Designing a nanobody against a Micromonospora SH3 domain-containing protein

A site made mostly of loops, where aromatic and aliphatic side chains lie among acidic ones and bare backbone, poses a chemical problem: how can a binder cover the greasy parts while still satisfying the polar groups beside them? Here the site belongs to an SH3 domain-containing protein from Micromonospora, and the binder is a nanobody. All structures and binding effects described here come from computation, not measurement.

Target sequence: MLSLTAAPAHASWHAANVGGSGVNVRDCYHPTNPPWPGTSCRLQATLAPGTAVHVVCQYVGELVNGDTIWDYIVYPGGEGYAADYYLDTHTTWYRMPWVDECDY

Starting nanobody: EVQLVESGGGLVRAGGSLRLSCAASLRSPDFSILYMGWFRQDPGKEREFVAAIDMSSGSTSYPDSVKGRFTISKDNARNAVYLQMNNLKPEDTAVYYCAVQAINLRSGRTYAYWGQGTQVTVSS

The predicted pose of the binder on its target:
């Protein structure tokens, strides 16, 4: 069972950093519960460049600058979906093999 | 569950043009294609993104290295995409791979499929 508050990062999670543009974190269950992650999901937070996060799982979503991947991330103030393009994962089309696919 | 057929590569002089084609065959009605695109790779290097298209909306994406020279287009009836490559340069020499992202509509799982690759060689 994942713990989302104050707990150490889960062993299967991937550590990453927010890139130089920052990143929007989104709640994809409100208000419309879209069929995949994207910019229509409700904006929840904006993270500054360099913010450390952990990627819990990845899923295919809205195409953003050549990257089809969206990351479900955990950060000190919460969790949610972010466009993978804005993180330093260095992958764009396929899920990182060591990271789970989200149950979206 | 998805098979890809690539064509159109070859040898061309700098400044020339080539058109790559990729058609996807779905082996199950449960699968639908989300995105198609092209990547390229030199030996010993990581694959480089070249172009992608959302098969539903038609939205496209390109890196700066090919913008204005390469154009991706689609044919939904054939589940196919085409890459028009103009004003080719020696640095465009690479193996070009068709890429597909598909979804199994029953499970919601997504899958990436890659073609066998086609060589593009641009001579100076």
């Amino acid at each position: 069972m994942l713990s989302l508050t104050a707990a150490p990062a889960h062993a299967s999670w991937h550590a990453a950093n927010v890139g130089g543009s920052g990143v929007n974190v989104r709640d994809c269950y409100h208000p419309t519960n879209p069929p995949w992650p994207g910019t229509s999901c409700r904006l929840q937070a904006t993270l500054a460049p360099g913010t450390a996060v952990h990627v819990v799982c990845q899923y295919v979503g809205e195409l953003v600058n050549g990257d089809t991947i969206w990351d479900y991330i955990v950060y000190p103030g919460g969790e949610g979906y972010a466009a993978d393009y804005y993180l330093d994962t260095h992958t764009t089309w396929y899920r990182m093999p060591w990271v789970d696919e989200c149950d979206y | 569950e998805v098979q890809l057929v690539e064509s159109g590569g070859g040898l061309v002089r700098a400044g020339g043009s080539l058109r790559l084609s990729c058609a996807a065959s779905l082996r199950s009605p449960d699968f639908s294609i989300l995105y198609m695109g092209w990547f390229r790779q030199d030996p010993g290097k990581e694959r480089e993104f070249v172009a992608a298209i959302d098969m539903s909306s038609g939205s496209t994406s390109y890196p700066d290295s090919v913008k204005g020279r390469f154009t991706i287009s689609k044919d939904n009836a054939r589940n196919a995409v085409y890459l028009q490559m103009n004003n080719l340069k020696p640095e465009d020499t690479a193996v070009y791979y068709c890429a597909v992202q598909a979804i199994n509509l029953r499970s919601g799982r997504t899958y990436a499929y890659w073609g066998q690759g086609t060589q593009v060689t641009v001579s100076s």

Numbering runs sequentially along each chain rather than by an antibody scheme. Every substitution is in the binder and is judged against the baseline, the best design so far.

1. Would Arg109→Gly hurt how the binder sticks to the target? No, it is predicted to have no real effect, and the baseline stays. This CDR3 arginine forms salt bridges with the target's Glu101 and Asp103 and a hydrogen bond to its Cys102 backbone, whereas glycine only grazes Glu101. Perhaps these charge pairs gain little over contact with water.

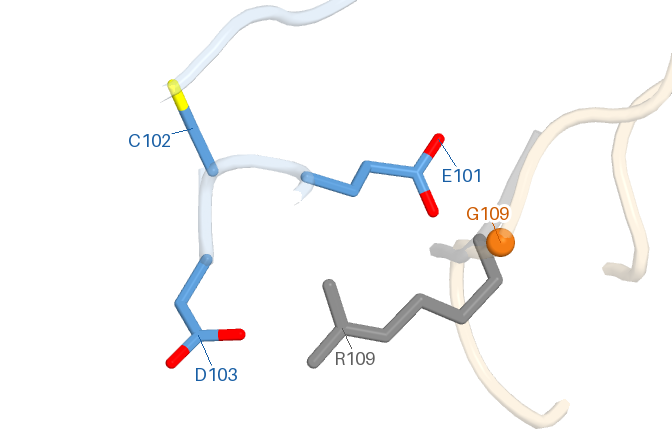
Arg109→Gly beside the target's Glu101, Cys102 and Asp103, with the old side chain gray, the new one orange and target residues blue. Here and below, any dashes link polar atoms that lie close in one sampled model; the description keeps to bonds found in a majority of the models.

2. Is predicted binding lower or higher after Ala112→Gly? Essentially the same, so alanine remains. In CDR3, alanine brushes the target's Trp93, and glycine brushes its Tyr94. The binder gains a backbone hydrogen bond from Tyr113 to that tyrosine but loses Trp114's packing on Trp93, possibly an even trade.

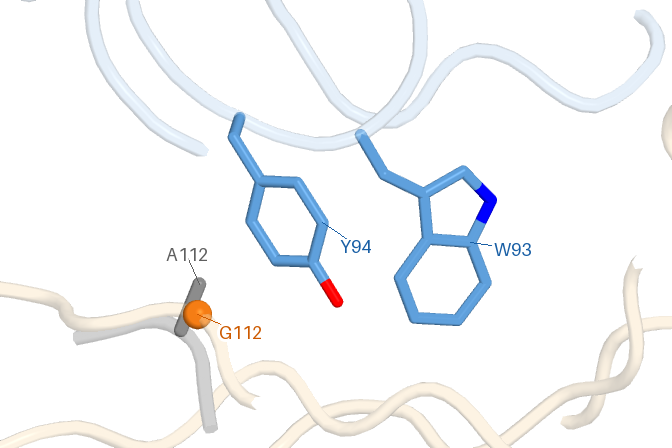
Ala112→Gly with the target's Trp93 and Tyr94.

3. Would Ser57→Gly/Gly108→Arg/Tyr111→Ser/Ala112→Asn tighten or loosen the grip? Tighten it, the prediction says, and all four enter the baseline. In CDR3, Arg108 keeps glycine's backbone hydrogen bond to the target's Tyr59 and adds a bond to the target's Pro35 backbone. Asn112 hydrogen-bonds to the target's Trp93 and rests against its Tyr94, although the binder's Trp114 loses its packing on Trp93. Binder positions 57 and 111 make no lasting contact before or after. The new bonds may explain the gain, but no single substitution can be credited.

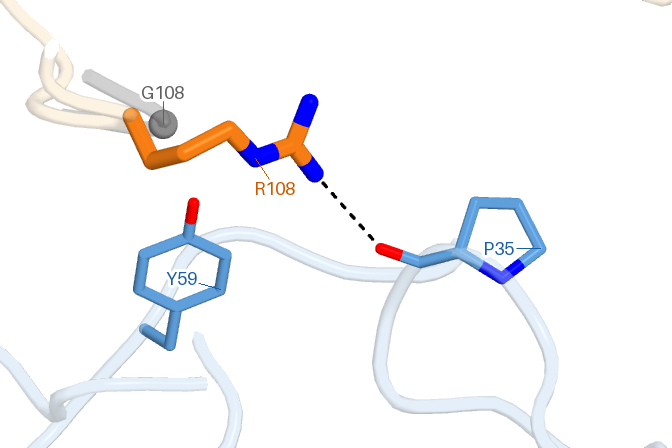
Gly108→Arg with the target's Pro35 and Tyr59.

4. Does the Ala52→Val variant outperform the baseline? Yes, it is predicted to bind better and becomes the new baseline. Both residues at this CDR2 position lie against the target's Leu63 and Trp93, and valine's extra methyl groups probably fill that hydrophobic space more fully. The binder's Gln101 also settles against the target's Val60.

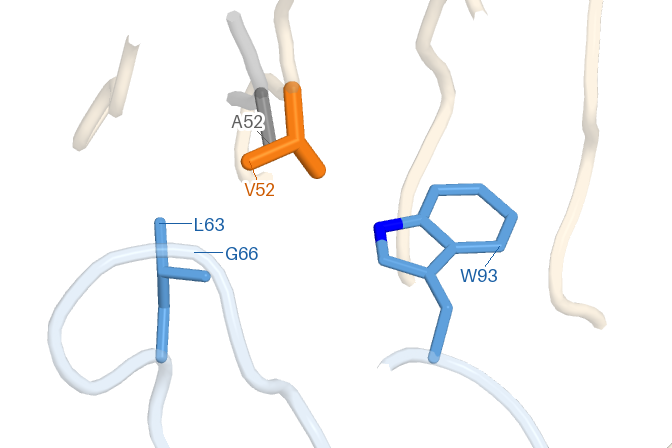
Ala52→Val among the target's Leu63, Gly66 and Trp93.

5. What's the verdict on Met36→Asn/Thr60→Ser/Val100→Ile/Arg108→Val? Unfavourable, with much weaker predicted binding, so the set is dropped. Val108 keeps the backbone bond to the target's Tyr59 but loses the bond to its Pro35. Binder positions 36 and 100 still only skim the target's Trp93, and position 60 loses a faint touch on its Leu63. These small changes do not fully explain the fall; replacing the binder's inward-facing Met36 might also disturb its fold.

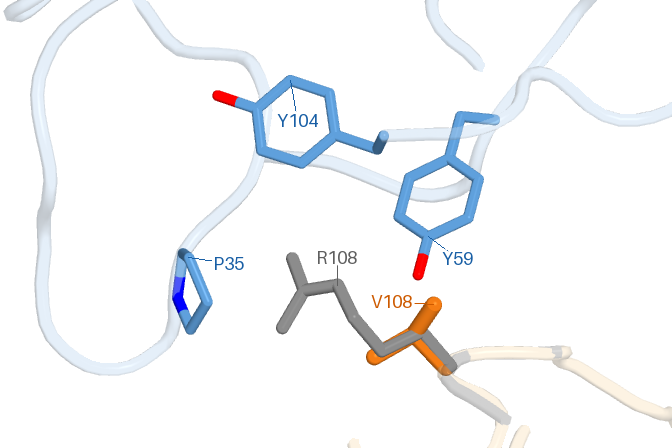
Arg108→Val with the target's Pro35, Tyr59 and Tyr104.

6. Does Tyr35→Arg sacrifice binding strength? Yes, predicted strength falls, and tyrosine stays. This CDR1 ring nestles among the target's Trp36, Val60, Leu63, Thr68 and Trp93, while the residue hydrogen-bonds to the target backbone at Gly61 and Leu63. Arginine gives up the packing on Val60 and Leu63 and the bond to Leu63, and the binder's Leu34 also leaves Val60. A flexible, charged chain seems a poor match for this largely hydrophobic pocket.

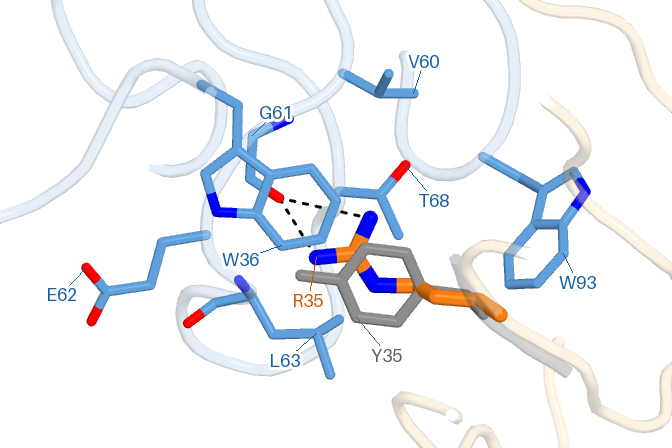
Tyr35→Arg amid the target's Trp36, Val60, Gly61, Leu63, Thr68 and Trp93.

7. Would Ser59→Ile hurt binding? Likely no real effect, by the prediction, and serine is kept. Either side chain at this CDR2 position only just reaches the target's Leu63, so the added hydrophobic bulk apparently finds little to cover.

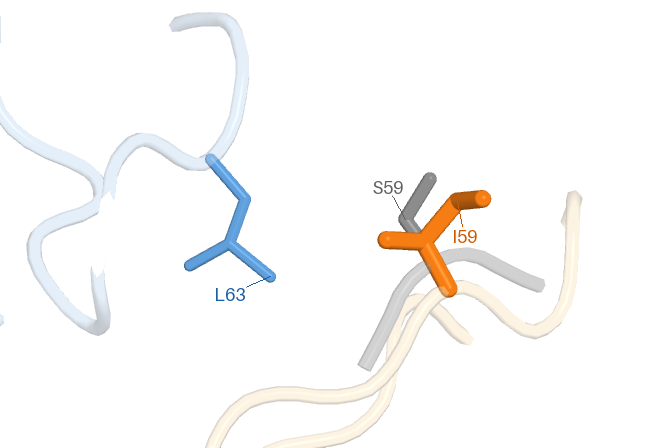
Ser59→Ile near the target's Leu63.

8. Is binding lower or higher after Val52→Gln? Much lower, as computed, so valine stays. Glutamine still touches the target's Trp93 and gains a hydrogen bond to its Gly66 backbone, but abandons its Leu63. The binder also loses Gln101's packing on the target's Val60 and Arg109's bond to the target's Glu101 backbone. A longer, polar side chain probably fits badly here and shifts its neighbours.

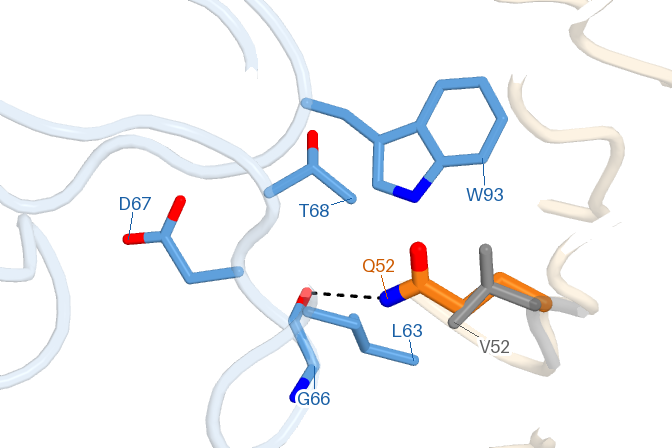
Val52→Gln with the target's Leu63, Gly66, Thr68 and Trp93.

9. Would Ser59→Val tighten or loosen the grip? Neither is expected, and the baseline holds. Like serine and isoleucine, valine makes only glancing contact with the target's Leu63, which suggests a position at the rim of the interface.

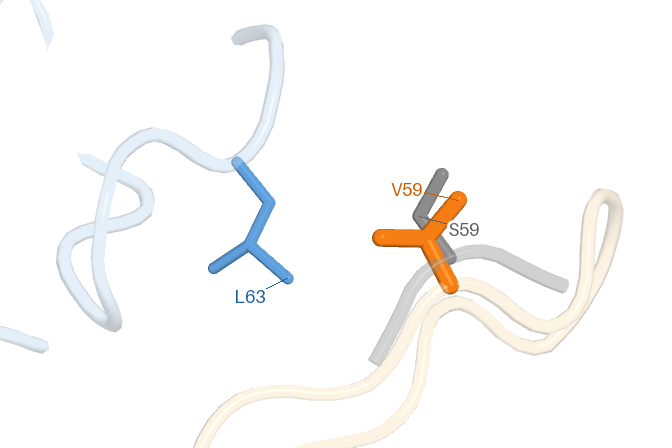
Ser59→Val near the target's Leu63.

10. Does the Ala99→Ile variant outperform the baseline? No, they are predicted to perform alike, so alanine is retained. Both residues at the base of CDR3 sit against the target's Trp93. There seems to be room for the larger side chain, but it reaches no new partner.

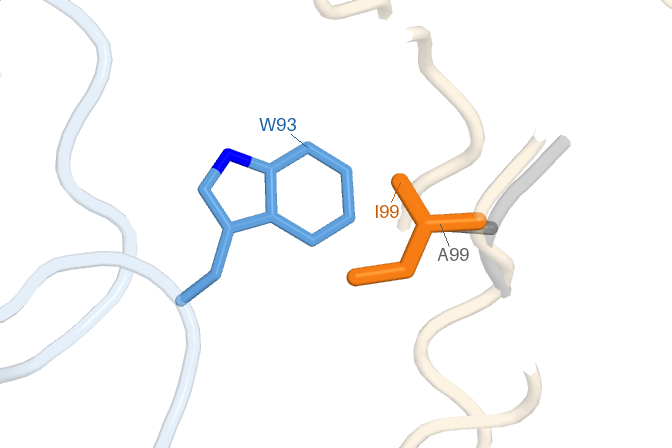
Ala99→Ile beside the target's Trp93.

11. What's the verdict on Leu34→Arg/Asp54→Asn/Ser59→Arg/Ser61→Thr? Strongly unfavourable in the prediction, and none is kept. The variant cannot be placed reliably on the target, so its contacts are unknown. In the baseline, Leu34 of CDR1 covers the target's Trp36 and Val60, and Ser61 of CDR2 touches the target's Leu63 and bonds to its Gly66 backbone. The binder's Asp54 and Ser59 hardly meet the target. Putting a charge on leucine's hydrophobic patch is one plausible, untested cause.

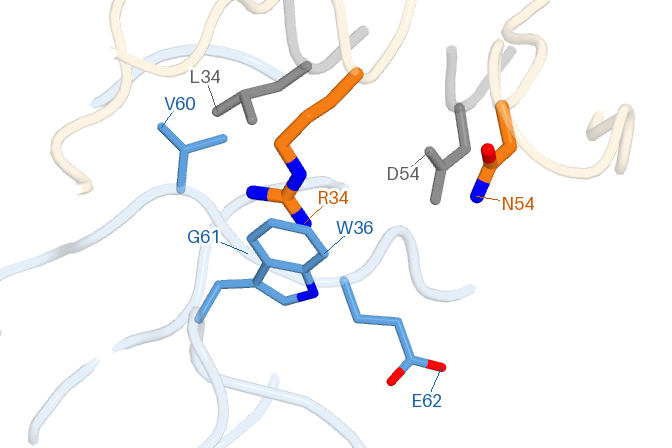
Leu34→Arg/Asp54→Asn with the target's Trp36, Val60, Gly61 and Glu62.

12. Does Leu34→Ala/Tyr35→Phe/Thr60→Asn/Thr110→Glu sacrifice binding strength? Yes, a great deal by the computed estimate, and the baseline stands. Ala34 retains the target's Trp36 but no longer reaches its Val60. Phe35 fills the pocket but, lacking a hydroxyl, loses the bonds to the target backbone at Gly61 and Leu63. Glu110 gains a bond to the target's Val60 backbone but leaves its Tyr59 and brings a negative charge close to its Glu101. Asn60, like threonine, only brushes the target's Leu63. Any of the first three could contribute.

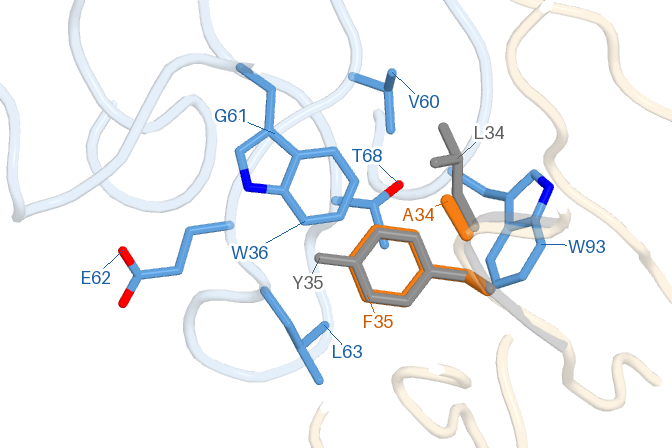
Tyr35→Phe/Leu34→Ala with the target's Trp36, Val60, Gly61, Leu63, Thr68 and Trp93.

13. Would Tyr35→Val/Gly37→Asp/Val100→Ile/Gln101→Phe hurt how the binder sticks? Yes, it is predicted to hurt badly, and the set is discarded. No trustworthy binding arrangement emerges, so explanations are tentative. The set removes the binder's pocket-filling Tyr35 and its Gln101, a CDR3 residue that hydrogen-bonds to the target's Thr68 and the backbone of its Trp93. It also puts a charge at binder position 37, on the edge of that tryptophan, which position 100 likewise skims.

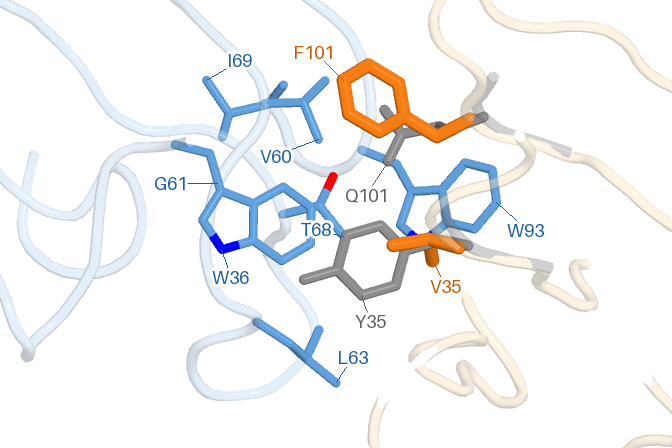
Tyr35→Val/Gln101→Phe laid onto the baseline's pose, with the target's Trp36, Val60, Leu63, Thr68 and Trp93.

14. Is binding lower or higher after Ser59→Leu/Ser61→Val/Gln101→Leu/Asn112→Trp? Far lower, as modelled, so none is carried forward. Leu101 keeps the target's Val60 but loses the bonds to its Thr68 and Trp93. Val61 trades the target's Leu63 and the Gly66 bond for packing on Trp93, while Leu59 stays peripheral. Trp112 packs against the target's Trp93 and Tyr94 and bonds to the Trp93 backbone, but the binder's Leu34, Tyr35 and Phe49 each lose a partner. The added hydrophobic contact apparently cannot repay these losses.

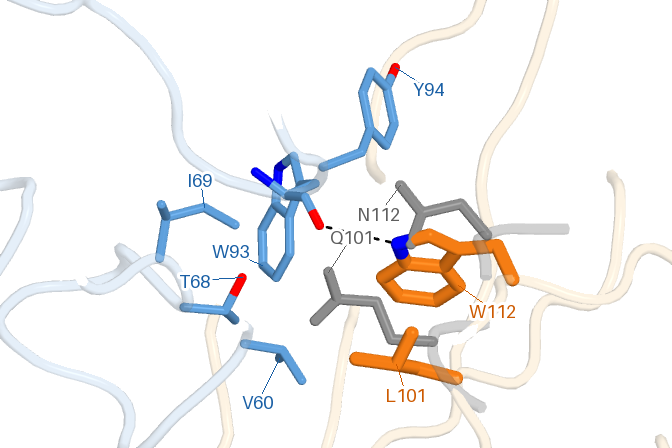
Gln101→Leu/Asn112→Trp with the target's Val60, Thr68, Ile69, Trp93 and Tyr94.

15. Would Asn112→Leu tighten or loosen the grip? It is expected to tighten it, and leucine joins the baseline. In the outgoing baseline, asparagine only grazes the target's Trp93 and Tyr94, whereas leucine packs against both. Its branched hydrocarbon probably suits those aromatic surfaces better than an amide does.

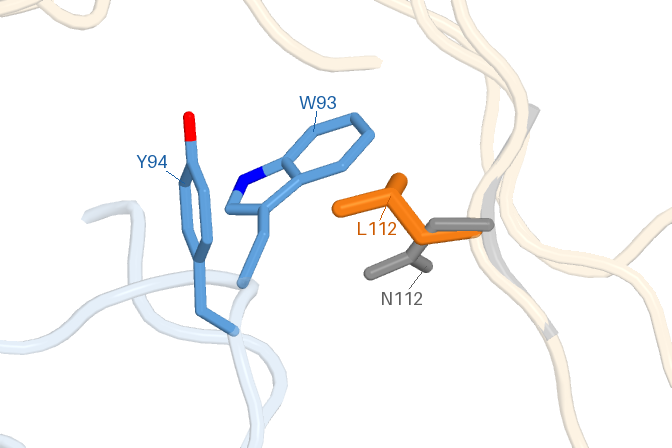
Asn112→Leu beside the target's Trp93 and Tyr94.

16. Does the Gln101→His variant outperform the baseline? No, it is predicted to underperform by a wide margin, and glutamine stays. Histidine preserves the contact with the target's Val60 and the bond to its Trp93 backbone, but loses the bond to its Thr68 and the packing on Trp93. Polarity alone seems insufficient; glutamine's reach and flexibility probably let it serve both bonding partners.

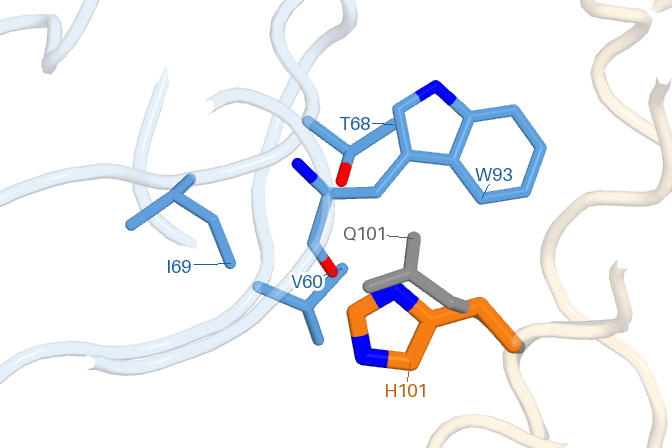
Gln101→His among the target's Val60, Thr68, Ile69 and Trp93.

17. What's the verdict on Arg108→Met? Unfavourable, with weaker computed binding, so arginine is kept. The backbone bond to the target's Tyr59 survives, but methionine cannot donate a hydrogen bond to the target's Pro35 backbone. Valine loses the same bond in trial 5, and this single substitution suggests that the bond, or arginine's charge, matters.

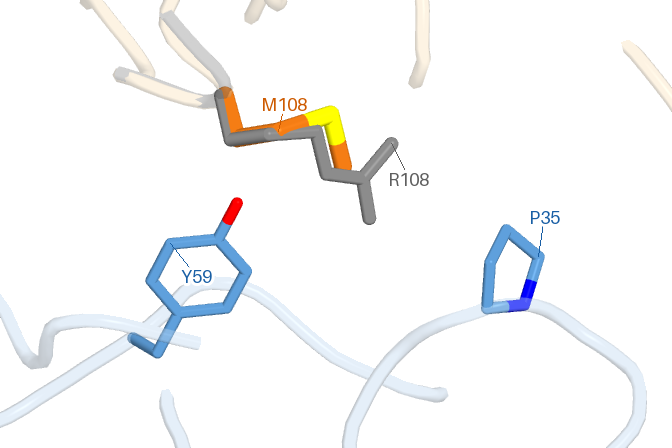
Arg108→Met with the target's Pro35 and Tyr59.

18. Does Thr110→Tyr sacrifice binding strength? Yes, some is predicted to go, and threonine remains. Both CDR3 residues touch the target's Tyr59 and Val60 and bond through their backbone to its Glu101. Tyrosine adds packing on the target's Ile69 and Glu101 but loses threonine's side-chain bond to that glutamate, and the binder's Gln101 comes off Val60. A small, well-placed hydroxyl appears to be worth more than a broad ring.

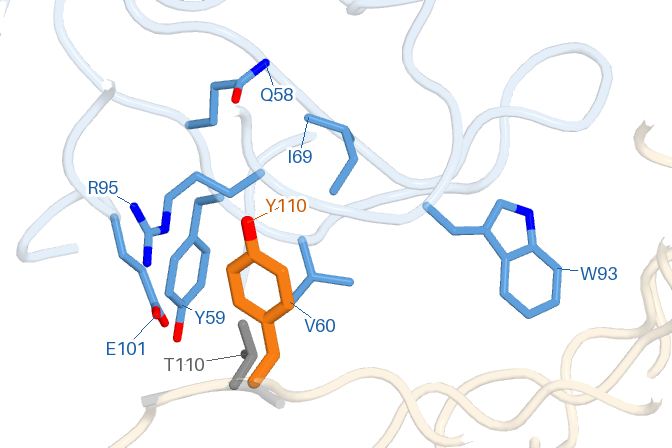
Thr110→Tyr with the target's Tyr59, Val60, Ile69 and Glu101.

19. Would Leu112→Phe hurt binding? Yes, it is predicted to hurt, so leucine stays. Both side chains lie against the target's Trp93 and Tyr94, and the contacts do not explain the difference. A rigid ring may simply fit less comfortably.

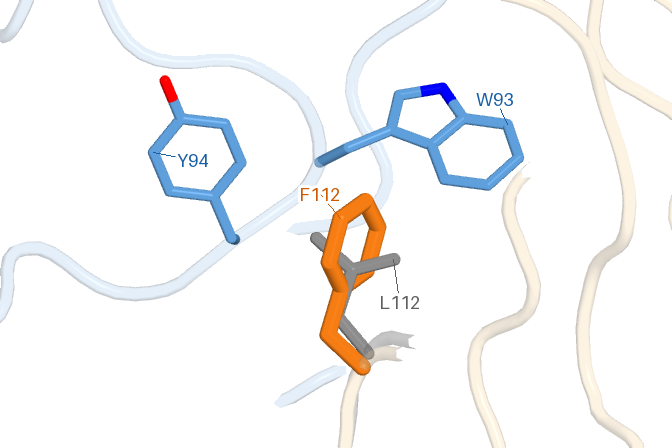
Leu112→Phe beside the target's Trp93 and Tyr94.

The best design overall comes from trial 15 and differs from the start by Ala52→Val/Ser57→Gly/Gly108→Arg/Tyr111→Ser/Ala112→Leu. It is predicted to bind far better than the starting nanobody, with a confidently modelled interface.

Final nanobody: EVQLVESGGGLVRAGGSLRLSCAASLRSPDFSILYMGWFRQDPGKEREFVAVIDMSGGSTSYPDSVKGRFTISKDNARNAVYLQMNNLKPEDTAVYYCAVQAINLRSRRTSLYWGQGTQVTVSS

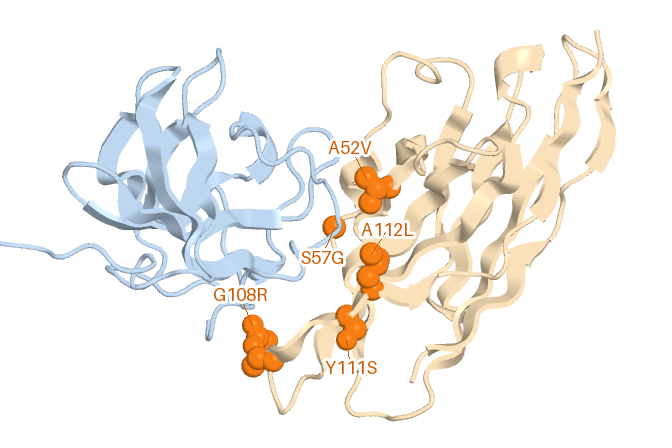
The whole final complex, with the target pale blue, the binder pale orange and side chains that differ from the start as orange spheres.

What does this target want from a binder? The predictions favor close hydrophobic cover around its Trp93, Leu63, Val60 and Trp36. The binder supplies this through Tyr35, which combines a ring with hydrogen bonds to the target backbone, and through medium-sized aliphatic residues, Val52 and Leu112. Its Leu34 and framework Phe39 complete the cover, though neither is tested alone.

The predictions also favor precisely placed polar groups on the binder: Gln101 for the target's Thr68 and Trp93 backbone, Thr110 for its Glu101, and Arg108 for its Pro35 backbone. Binder positions 59 and 99 tolerate larger aliphatic residues without predicted gain, and Arg109's salt bridges appear dispensable in the starting design. The changes to avoid, on this computed evidence, are arginine at binder position 35, a long polar side chain at 52, methionine at 108, and aromatic rings at 101, 110 or 112.